# A nanobody interface on a Heliobacterium Spo0A homolog

The surface covered by the nanobody lay mostly on helices of the Stage 0 sporulation protein A homolog from Heliobacterium, with adjoining loops at its edges. All structures and binding outcomes described here were predicted by computer, and none was measured.

Target sequence: MPKKVLIVDNSQFMRLLLKKMLIGTEYVVHEASSGSEAIYLWKSIQPDIATVDISMPEMDGFETIKAIKVLYPGAKIIVCSARNHESTVDDALRAGAVDYLVKPITKEKLLSMLKKIL

Starting nanobody: QVQLVESGGGSVQAGGSLRLSCAASGSNFRLIGVGWFRQAPGKEREGVAALNVEEGSTYYANSVKGRFTVSLDNAKNTVYLQMNSLKPEDTALYYCAAVVLRYLRDGPYIYKLYWGQGTQVTVSA

Structure prediction before any mutation:
Amino acid sequence: MPKKVLIVDNSQFMRLLLKKMLIGTEYVVHEASSGSEAIYLWKSIQPDIATVDISMPEMDGFETIKAIKVLYPGAKIIVCSARNHESTVDDALRAGAVDYLVKPITKEKLLSMLKKIL
Amino acid sequence: QVQLVESGGGSVQAGGSLRLSCAASGSNFRLIGVGWFRQAPGKEREGVAALNVEEGSTYYANSVKGRFTVSLDNAKNTVYLQMNSLKPEDTALYYCAAVVLRYLRDGPYIYKLYWGQGTQVTVSA
């Protein structure tokens, strides 16, 4: 019934910021601090959508998206990026993301995106 | 480390069949899922089939449903793509991608994505 959002970002500050934007909304928020943690948690959480930061170390956001889409082809993933290059947008879509958000992310943009996709 | 090797590509006439193999080798890993992708010249790479090993579920792109079948031989860590009723539009370089769980001694288990180098499939009219 409530839609589940998984926030994937290695920055605790960014996860807190995004989580706070969703306080008081209909969304249930879960967090992962790495691509591997996101994949590990995916089976148990079954998120309706995830936001994935593409600059994470070890397993970057694009690799994380591709791995999730191999395991769960129907997964809905939004890329979060500090970079607003056309090539970054194209790479996100090629990796299987449904859309992207450029940092800094506002509450209005996040909620609008979630409403559009979910 | 883990390596993926595709094989089984080649040339065939329309209506024919081919079986592609994707063999995973290495130490201290468990195969979690495999996807088959293809890229024709001048086109974007597209997913055609996938197997989630832990859930036992499969996915097929609409363009290949009923013609392609993905399967796994656990003993050999090898995933197959059986391609039947091939059409000229199936001509492409075919890649496998595997999600594996790596387990290191005294370390955390980590997920990794590996890609093969690709195997060519050519279907003539």

Residues were numbered sequentially along each chain, without an antibody numbering scheme. At the outset, binder Phe37, Val99 and Leu113 lay against the target helix bearing Lys66, Ala67, Val70 and Leu71, while binder Tyr111 rested on target Ser36, Ile39 and Tyr40. Each design applied swaps to the baseline, the best binder up to that point.

## CDR3 and the edges of the site

The first design, P108R+Y109E, replaced two CDR3 residues that had no lasting contact with the target. The pair was predicted to enhance affinity and became the baseline. Binder Arg108 formed a salt bridge with target Glu58, whereas Glu109 only grazed target Ser36. Binder Lys112 also gained a hydrogen bond to the backbone of target Glu58 and a salt bridge with target Glu63. Pairing basic residues with this acidic edge may have supplied the gain.

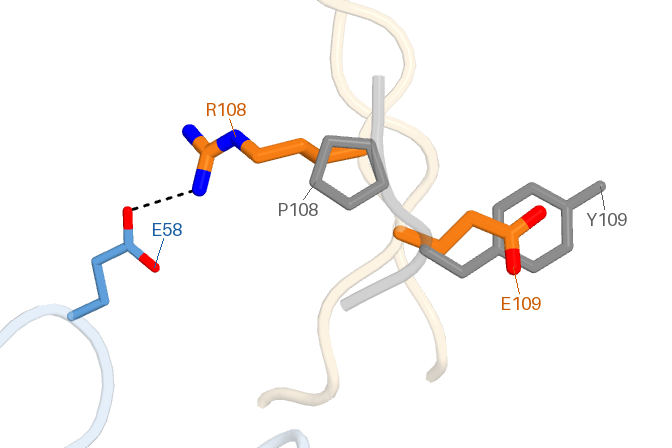
P108R+Y109E near target Glu58, with old side chains in gray, new ones in orange and target residues in blue. Each close-up shows one of several predicted models, with close polar atoms joined by dashes; only those that persist from model to model count as bonds in the text.

E55R+R105P altered CDR2 Glu55, which hydrogen-bonded to and packed against target Tyr72, and CDR3 Arg105, which had no steady partner. According to the prediction, the binder held the target about as well as before, and the baseline stood. Arg55 kept the packing without the hydrogen bond, and Pro105 made no contact, suggesting that the bond mattered little.

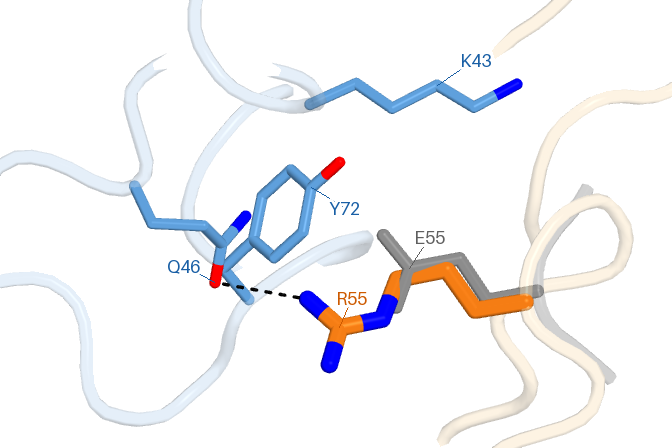
E55R with target Lys43, Gln46 and Tyr72.

In I32E+Y59S, the outgoing CDR1 isoleucine had rested on target Leu71 and the CDR2 tyrosine on target Pro73. From what the model indicated, the swaps likely enhanced binding, and both were carried forward. Binder Glu32 formed a salt bridge with target Lys43, Ser59 still met target Pro73, and Ala50 settled against target Val70. The new charge pair plausibly helped, although it brought binder Arg30 near the same lysine. Binder Arg108 and Lys112 lost their bonds to target Glu58, which therefore appeared dispensable.

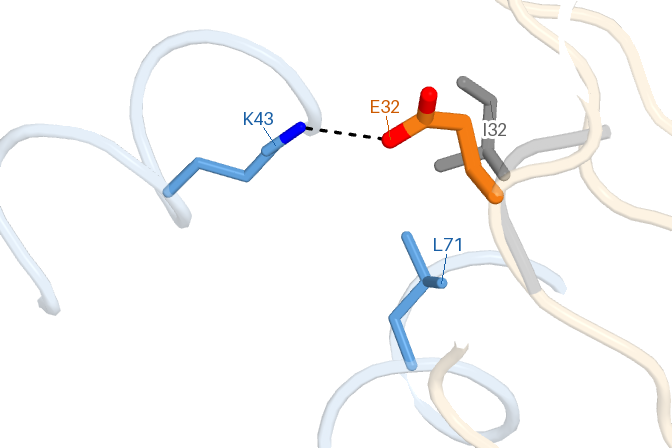
I32E with target Lys43 and Leu71.

G107P+I110S returned to CDR3, where Gly107 had no stable contact and Ile110 just brushed target Ser36. Modelled binding moved upward, and this design became the baseline. Binder Pro107 packed against target Tyr40, Ser110 and Arg108 made backbone hydrogen bonds to target Ser36, and the Arg108 main chain bonded to that of target Glu37. Proline restricts backbone motion and stacks well on aromatic rings, so it may have helped seat the loop, though the two swaps were not separated.

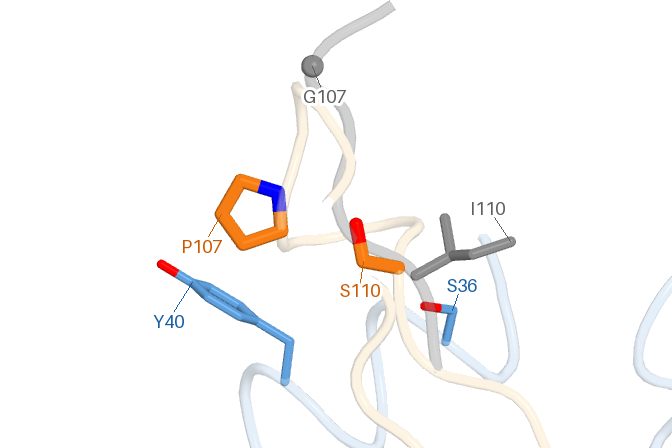
G107P+I110S with target Ser36 and Tyr40.

## The helix bearing target Ser36 and Tyr40

E32D+Y111K shortened the acid paired with target Lys43 and replaced the tyrosine that lay across target Ser36, Ile39 and Tyr40, with a backbone hydrogen bond to the serine. The swaps produced a predicted loss in binding and were dropped. Binder Asp32 no longer bridged to the lysine, Lys111 found no steady partner, and Pro107 left target Tyr40. Either the shorter reach of aspartate or the missing aromatic ring could have been responsible.

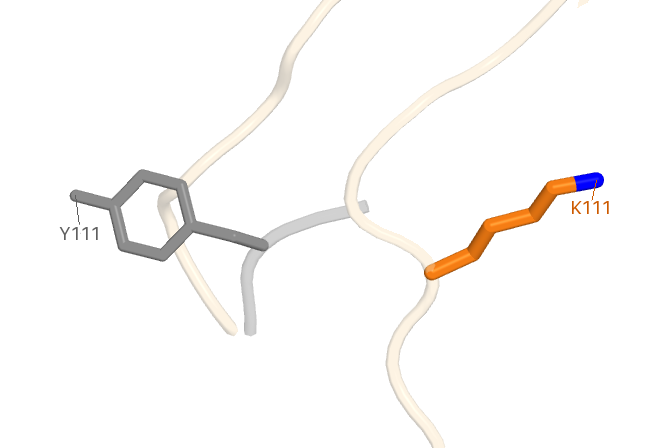
Y111K, with the old binder laid onto the new pose and no target residue near enough to draw.

L51F+S110Y enlarged CDR2 Leu51, which grazed target Val70, and CDR3 Ser110, whose backbone bonded to target Ser36. The modelled interface was plausibly less stable, so the baseline was retained. Binder Phe51 made no lasting contact. Tyr110 preserved the backbone bond, but neighbouring Glu109 lost its hydrogen bond to target Ser34 and moved away from target Glu37. The ring may have disturbed the loop, although the contacts gave no clear explanation.

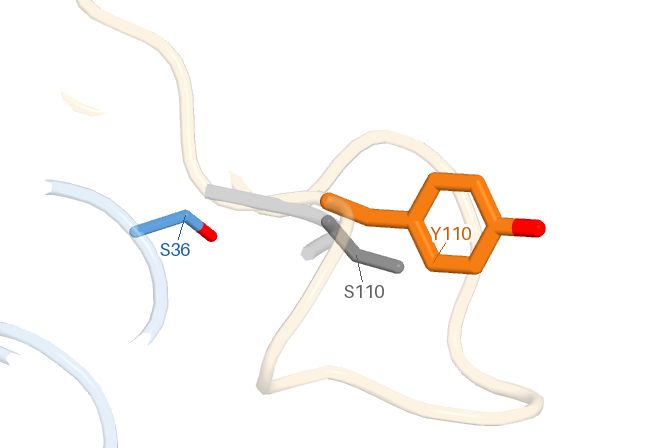
S110Y with target Ser36.

P107G+E109S removed the proline on target Tyr40 and the glutamate that hydrogen-bonded to target Ser34 while lying near the like charge of target Glu37. In the modelled complex this was an affinity-reducing change, and it was not kept. Neither new residue held a contact, and binder Arg108 lost its backbone bonds to target Ser36 and Glu37 and its salt bridge with the latter. A more flexible loop had probably slipped from the helix.

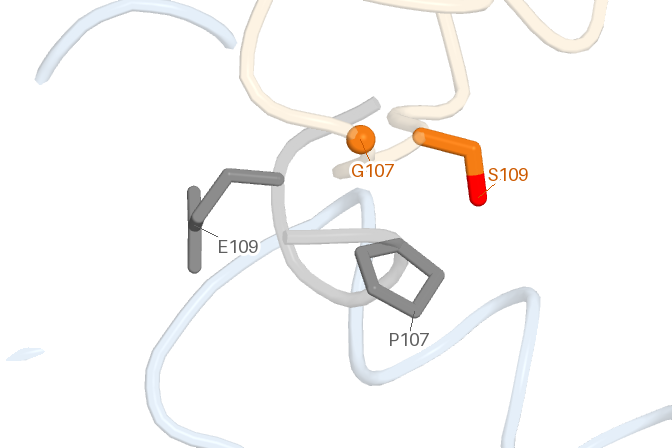
P107G+E109S, with the old binder laid onto the new pose and no target residue near enough to draw.

R30Y+P107H replaced the CDR1 arginine that lay close to the positive charge of target Lys43, along with the proline on target Tyr40. The prediction made this binder worse at holding the target, and it was set aside. Neither Tyr30 nor His107 engaged the surface, and binder Arg108 again lost its bonds. Any relief of repulsion apparently did not compensate for the altered loop.

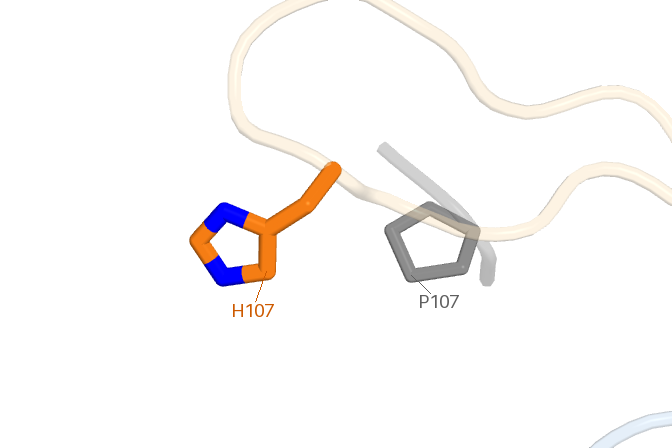
P107H, with the old binder laid onto the new pose and no target residue near enough to draw.

A50N+Y111D put polar groups in place of the CDR2 alanine on target Val70 and the tyrosine spanning target Ser36, Ile39 and Tyr40. By the model's account, binding likely diminished, leaving the baseline unchanged. Binder Asn50 still met the valine. Asp111 kept the backbone bond and the contact with target Ile39, and gained a salt bridge with target Lys43, while binder Glu54 lost its own bridge to that lysine. Exchanging one charge pair for another probably could not repay the lost packing on target Tyr40.

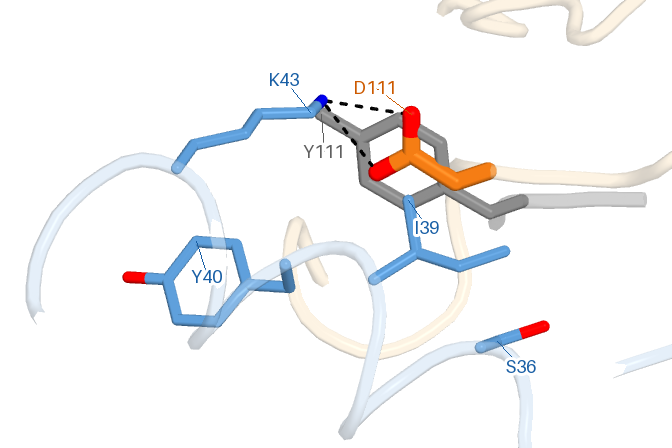
Y111D with target Ser36, Ile39, Tyr40 and Lys43.

## Around target Val70 and Leu71

V99Y+Y111Q changed both the CDR3 valine nestled against target Ala67, Val70 and Leu71 and the tyrosine covering target Ser36, Ile39 and Tyr40. Per the model, binding moved sharply downward, and the design was discarded. Binder Tyr99 contacted target Ile39 and Leu71 but left Ala67 and Val70, and Gln111 scarcely reached target Tyr40. Binder Glu32 also lost its salt bridge. Adding bulk at one hydrophobic contact while stripping another seemed to have shifted the whole binder.

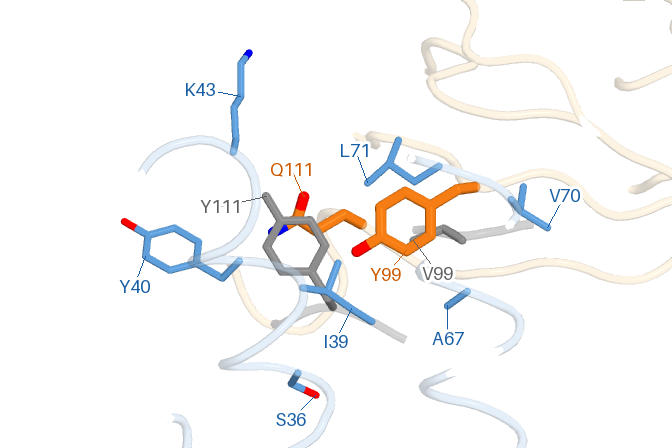
V99Y+Y111Q with target Ser36, Ile39, Tyr40, Ala67, Val70 and Leu71.

G33W+N52G exchanged CDR1 Gly33, in light contact with target Val70 and Leu71, and CDR2 Asn52, which hydrogen-bonded to the backbone of that leucine. The swaps produced a large predicted loss in binding and were not adopted. The model could not place this binder reliably, so no new contacts could be assigned. Tryptophan may have been too large for the space, and glycine lacked a side chain to make the bond, but both explanations remained conjecture.

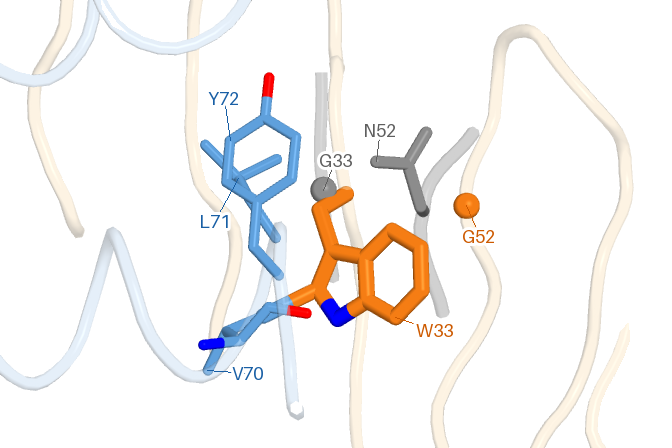
G33W+N52G with target Val70, Leu71 and Tyr72.

L51Q+E109L altered the leucine at the margin of target Val70 and the glutamate bonded to target Ser34. The predicted interface was plausibly as stable as before, and the baseline stayed. Binder Gln51 still grazed the valine, and Leu109 only brushed target Ser36. The Ser34 bond and the salt bridge between binder Arg108 and target Glu37 both disappeared, so neither seemed essential.

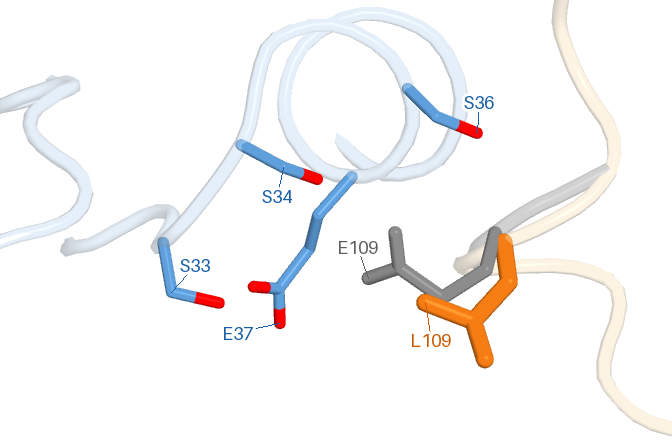
E109L with target Ser33, Ser34, Ser36 and Glu37.

V34I+L51F enlarged binder Val34 and Leu51, both only loosely in touch with target Val70. This change was computed to be affinity-neutral and was not carried forward. Ile34 remained marginal and Phe51 made no steady contact, so the extra bulk added no packing. The tolerance of L51F here suggested that S110Y had been the costlier swap in the earlier pairing.

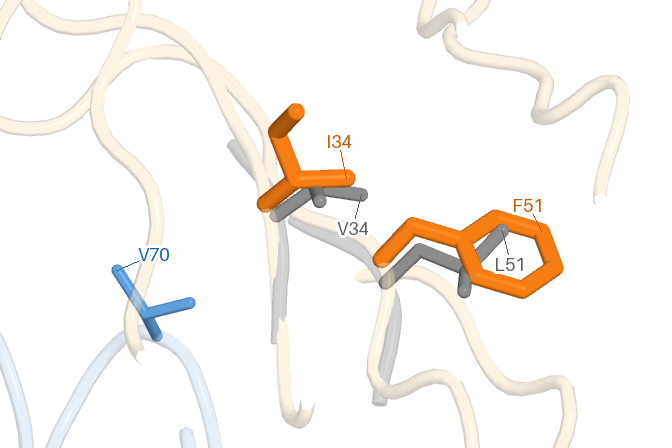
V34I+L51F with target Val70.

## The polar rim and the CDR3 loop

R30S+E109S removed two charges that faced their own kind: binder Arg30 near target Lys43, and binder Glu109 near target Glu37, where it also bonded to target Ser34. The binder was predicted to be no better or worse at holding the target, and the baseline remained. Ser30 had no stable partner, and Ser109 grazed target Ser36. The repulsions were probably mild. Since E109S was tolerated here, P107G became the likelier cause of the loss in P107G+E109S.

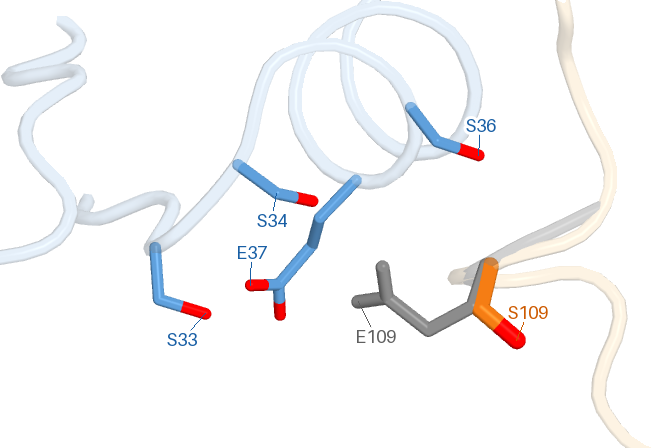
E109S with target Ser33, Ser34, Ser36 and Glu37.

R108P+E109G replaced the glutamate bonded to target Ser34 and the arginine that packed on target Glu37 and Tyr40, bridged to Glu37 and made backbone bonds to Ser36 and Glu37. The model indicated that binding likely diminished, and the swaps were dropped. Binder Pro108 retained the backbone bonds and the Tyr40 contact but lost the packing and salt bridge on Glu37, while Gly109 only brushed target Ser36. Because that bridge had been lost before without penalty, reduced packing or changed loop flexibility seemed a better explanation.

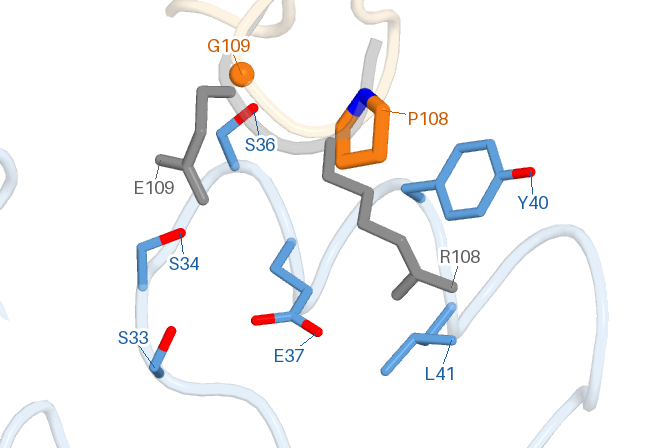
R108P+E109G with target Ser34, Ser36, Glu37 and Tyr40.

G35L+E54D changed binder Gly35, which had no lasting target contact, and CDR2 Glu54, which formed a salt bridge with target Lys43. Modelled binding fell far below the baseline, which was kept. Binder Leu35 reached target Val70, but framework Phe37 lost its packing on target Lys66 and Val70, and Asp54 hardly reached the lysine at 43. The leucine may have displaced an existing contact while the shorter acid gave up a charge pair.

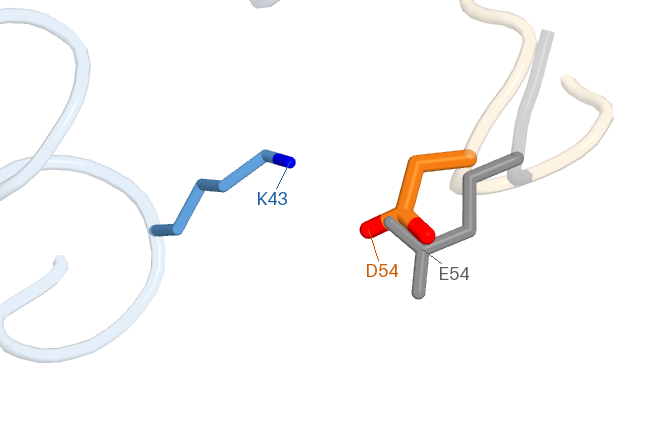
E54D with target Lys43.

P107A+R108S replaced the proline on target Tyr40 together with the arginine that engaged target Ser36, Glu37 and Tyr40. The pair produced a computed loss in binding and was not retained. Neither new residue stayed in contact, and binder Glu109 and Ser110 also lost their hydrogen bonds. As with glycine and histidine at 107, the loop appeared to loosen without its proline.

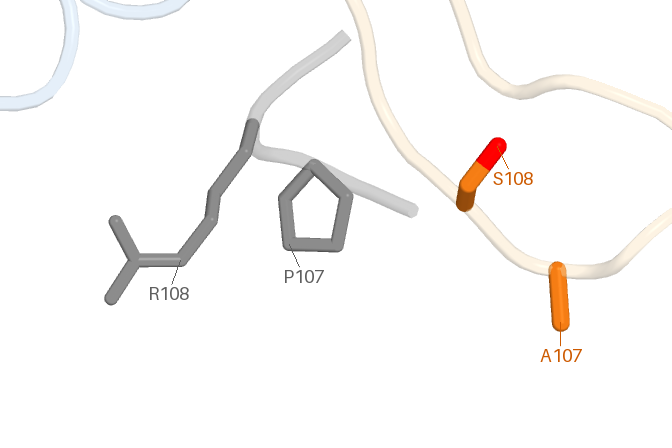
P107A+R108S, with the old binder laid onto the new pose and no target residue near enough to draw.

Y111N+K112L exchanged the tyrosine on target Ser36, Ile39 and Tyr40 and the adjacent lysine, by then only skimming target Met59. The modelled interface was plausibly much less stable, and the baseline stood. Binder Asn111 merely grazed target Ser36, and Leu112 had no steady contact. Farther away, framework Glu44 lost its packing on target Lys66 and Asp91, and Glu46 its salt bridge with target Arg94. Removing the aromatic anchor may have unsettled the wider pose.

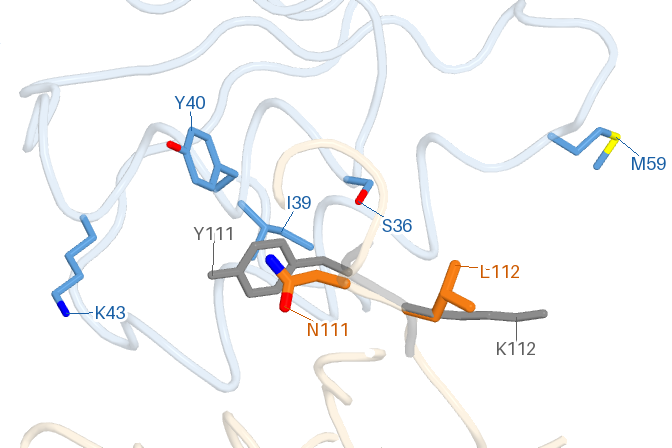
Y111N+K112L with target Ser36, Ile39, Tyr40, Lys43 and Met59.

## The interface as a whole

The best design was the baseline reached with the fourth design, carrying I32E+Y59S+G107P+P108R+Y109E+I110S. It was predicted to bind far better than the starting nanobody, with a confidently modelled interface.

Final nanobody: QVQLVESGGGSVQAGGSLRLSCAASGSNFRLEGVGWFRQAPGKEREGVAALNVEEGSTSYANSVKGRFTVSLDNAKNTVYLQMNSLKPEDTALYYCAAVVLRYLRDPRESYKLYWGQGTQVTVSA

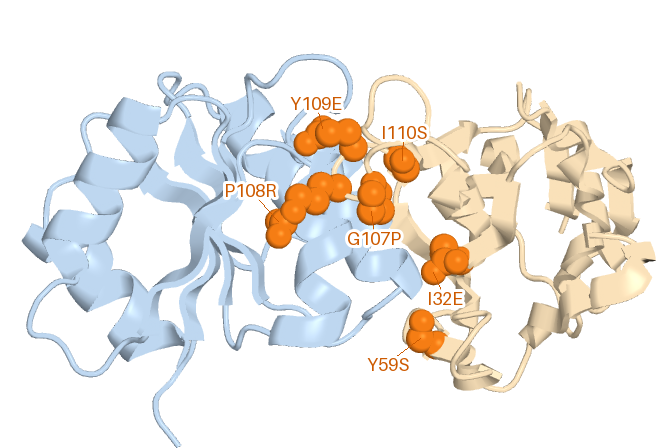
The final complex, with the target in pale blue, the binder in pale orange and side chains that differ from the start as orange spheres.

Although every swap was tested in a pair, the predictions consistently favored a CDR3 seated on target Ser36 to Tyr40. That meant proline at binder position 107, arginine at 108, a small residue at 110 and tyrosine at 111, with backbone hydrogen bonds holding the loop to the helix. On the hydrophobic patch of target Ala67, Val70 and Leu71, they favored compact binder Val99 and Ala50, with room left by Gly33 and Gly35 and Asn52 bonded at the edge. Around this core, they favored glutamates at binder positions 32 and 54, long enough to reach target Lys43, and an undisturbed framework contact from Phe37, Glu44 and Glu46 to target Lys66, Val70 and Arg94.

Binder positions 30, 34, 51, 55, 105 and 109 tolerated at least some change. The predictions argued against replacing Pro107, putting a polar or charged residue in place of Tyr111, shortening the acids facing target Lys43, and crowding target Val70 with bulky side chains at binder positions 33, 35 or 99.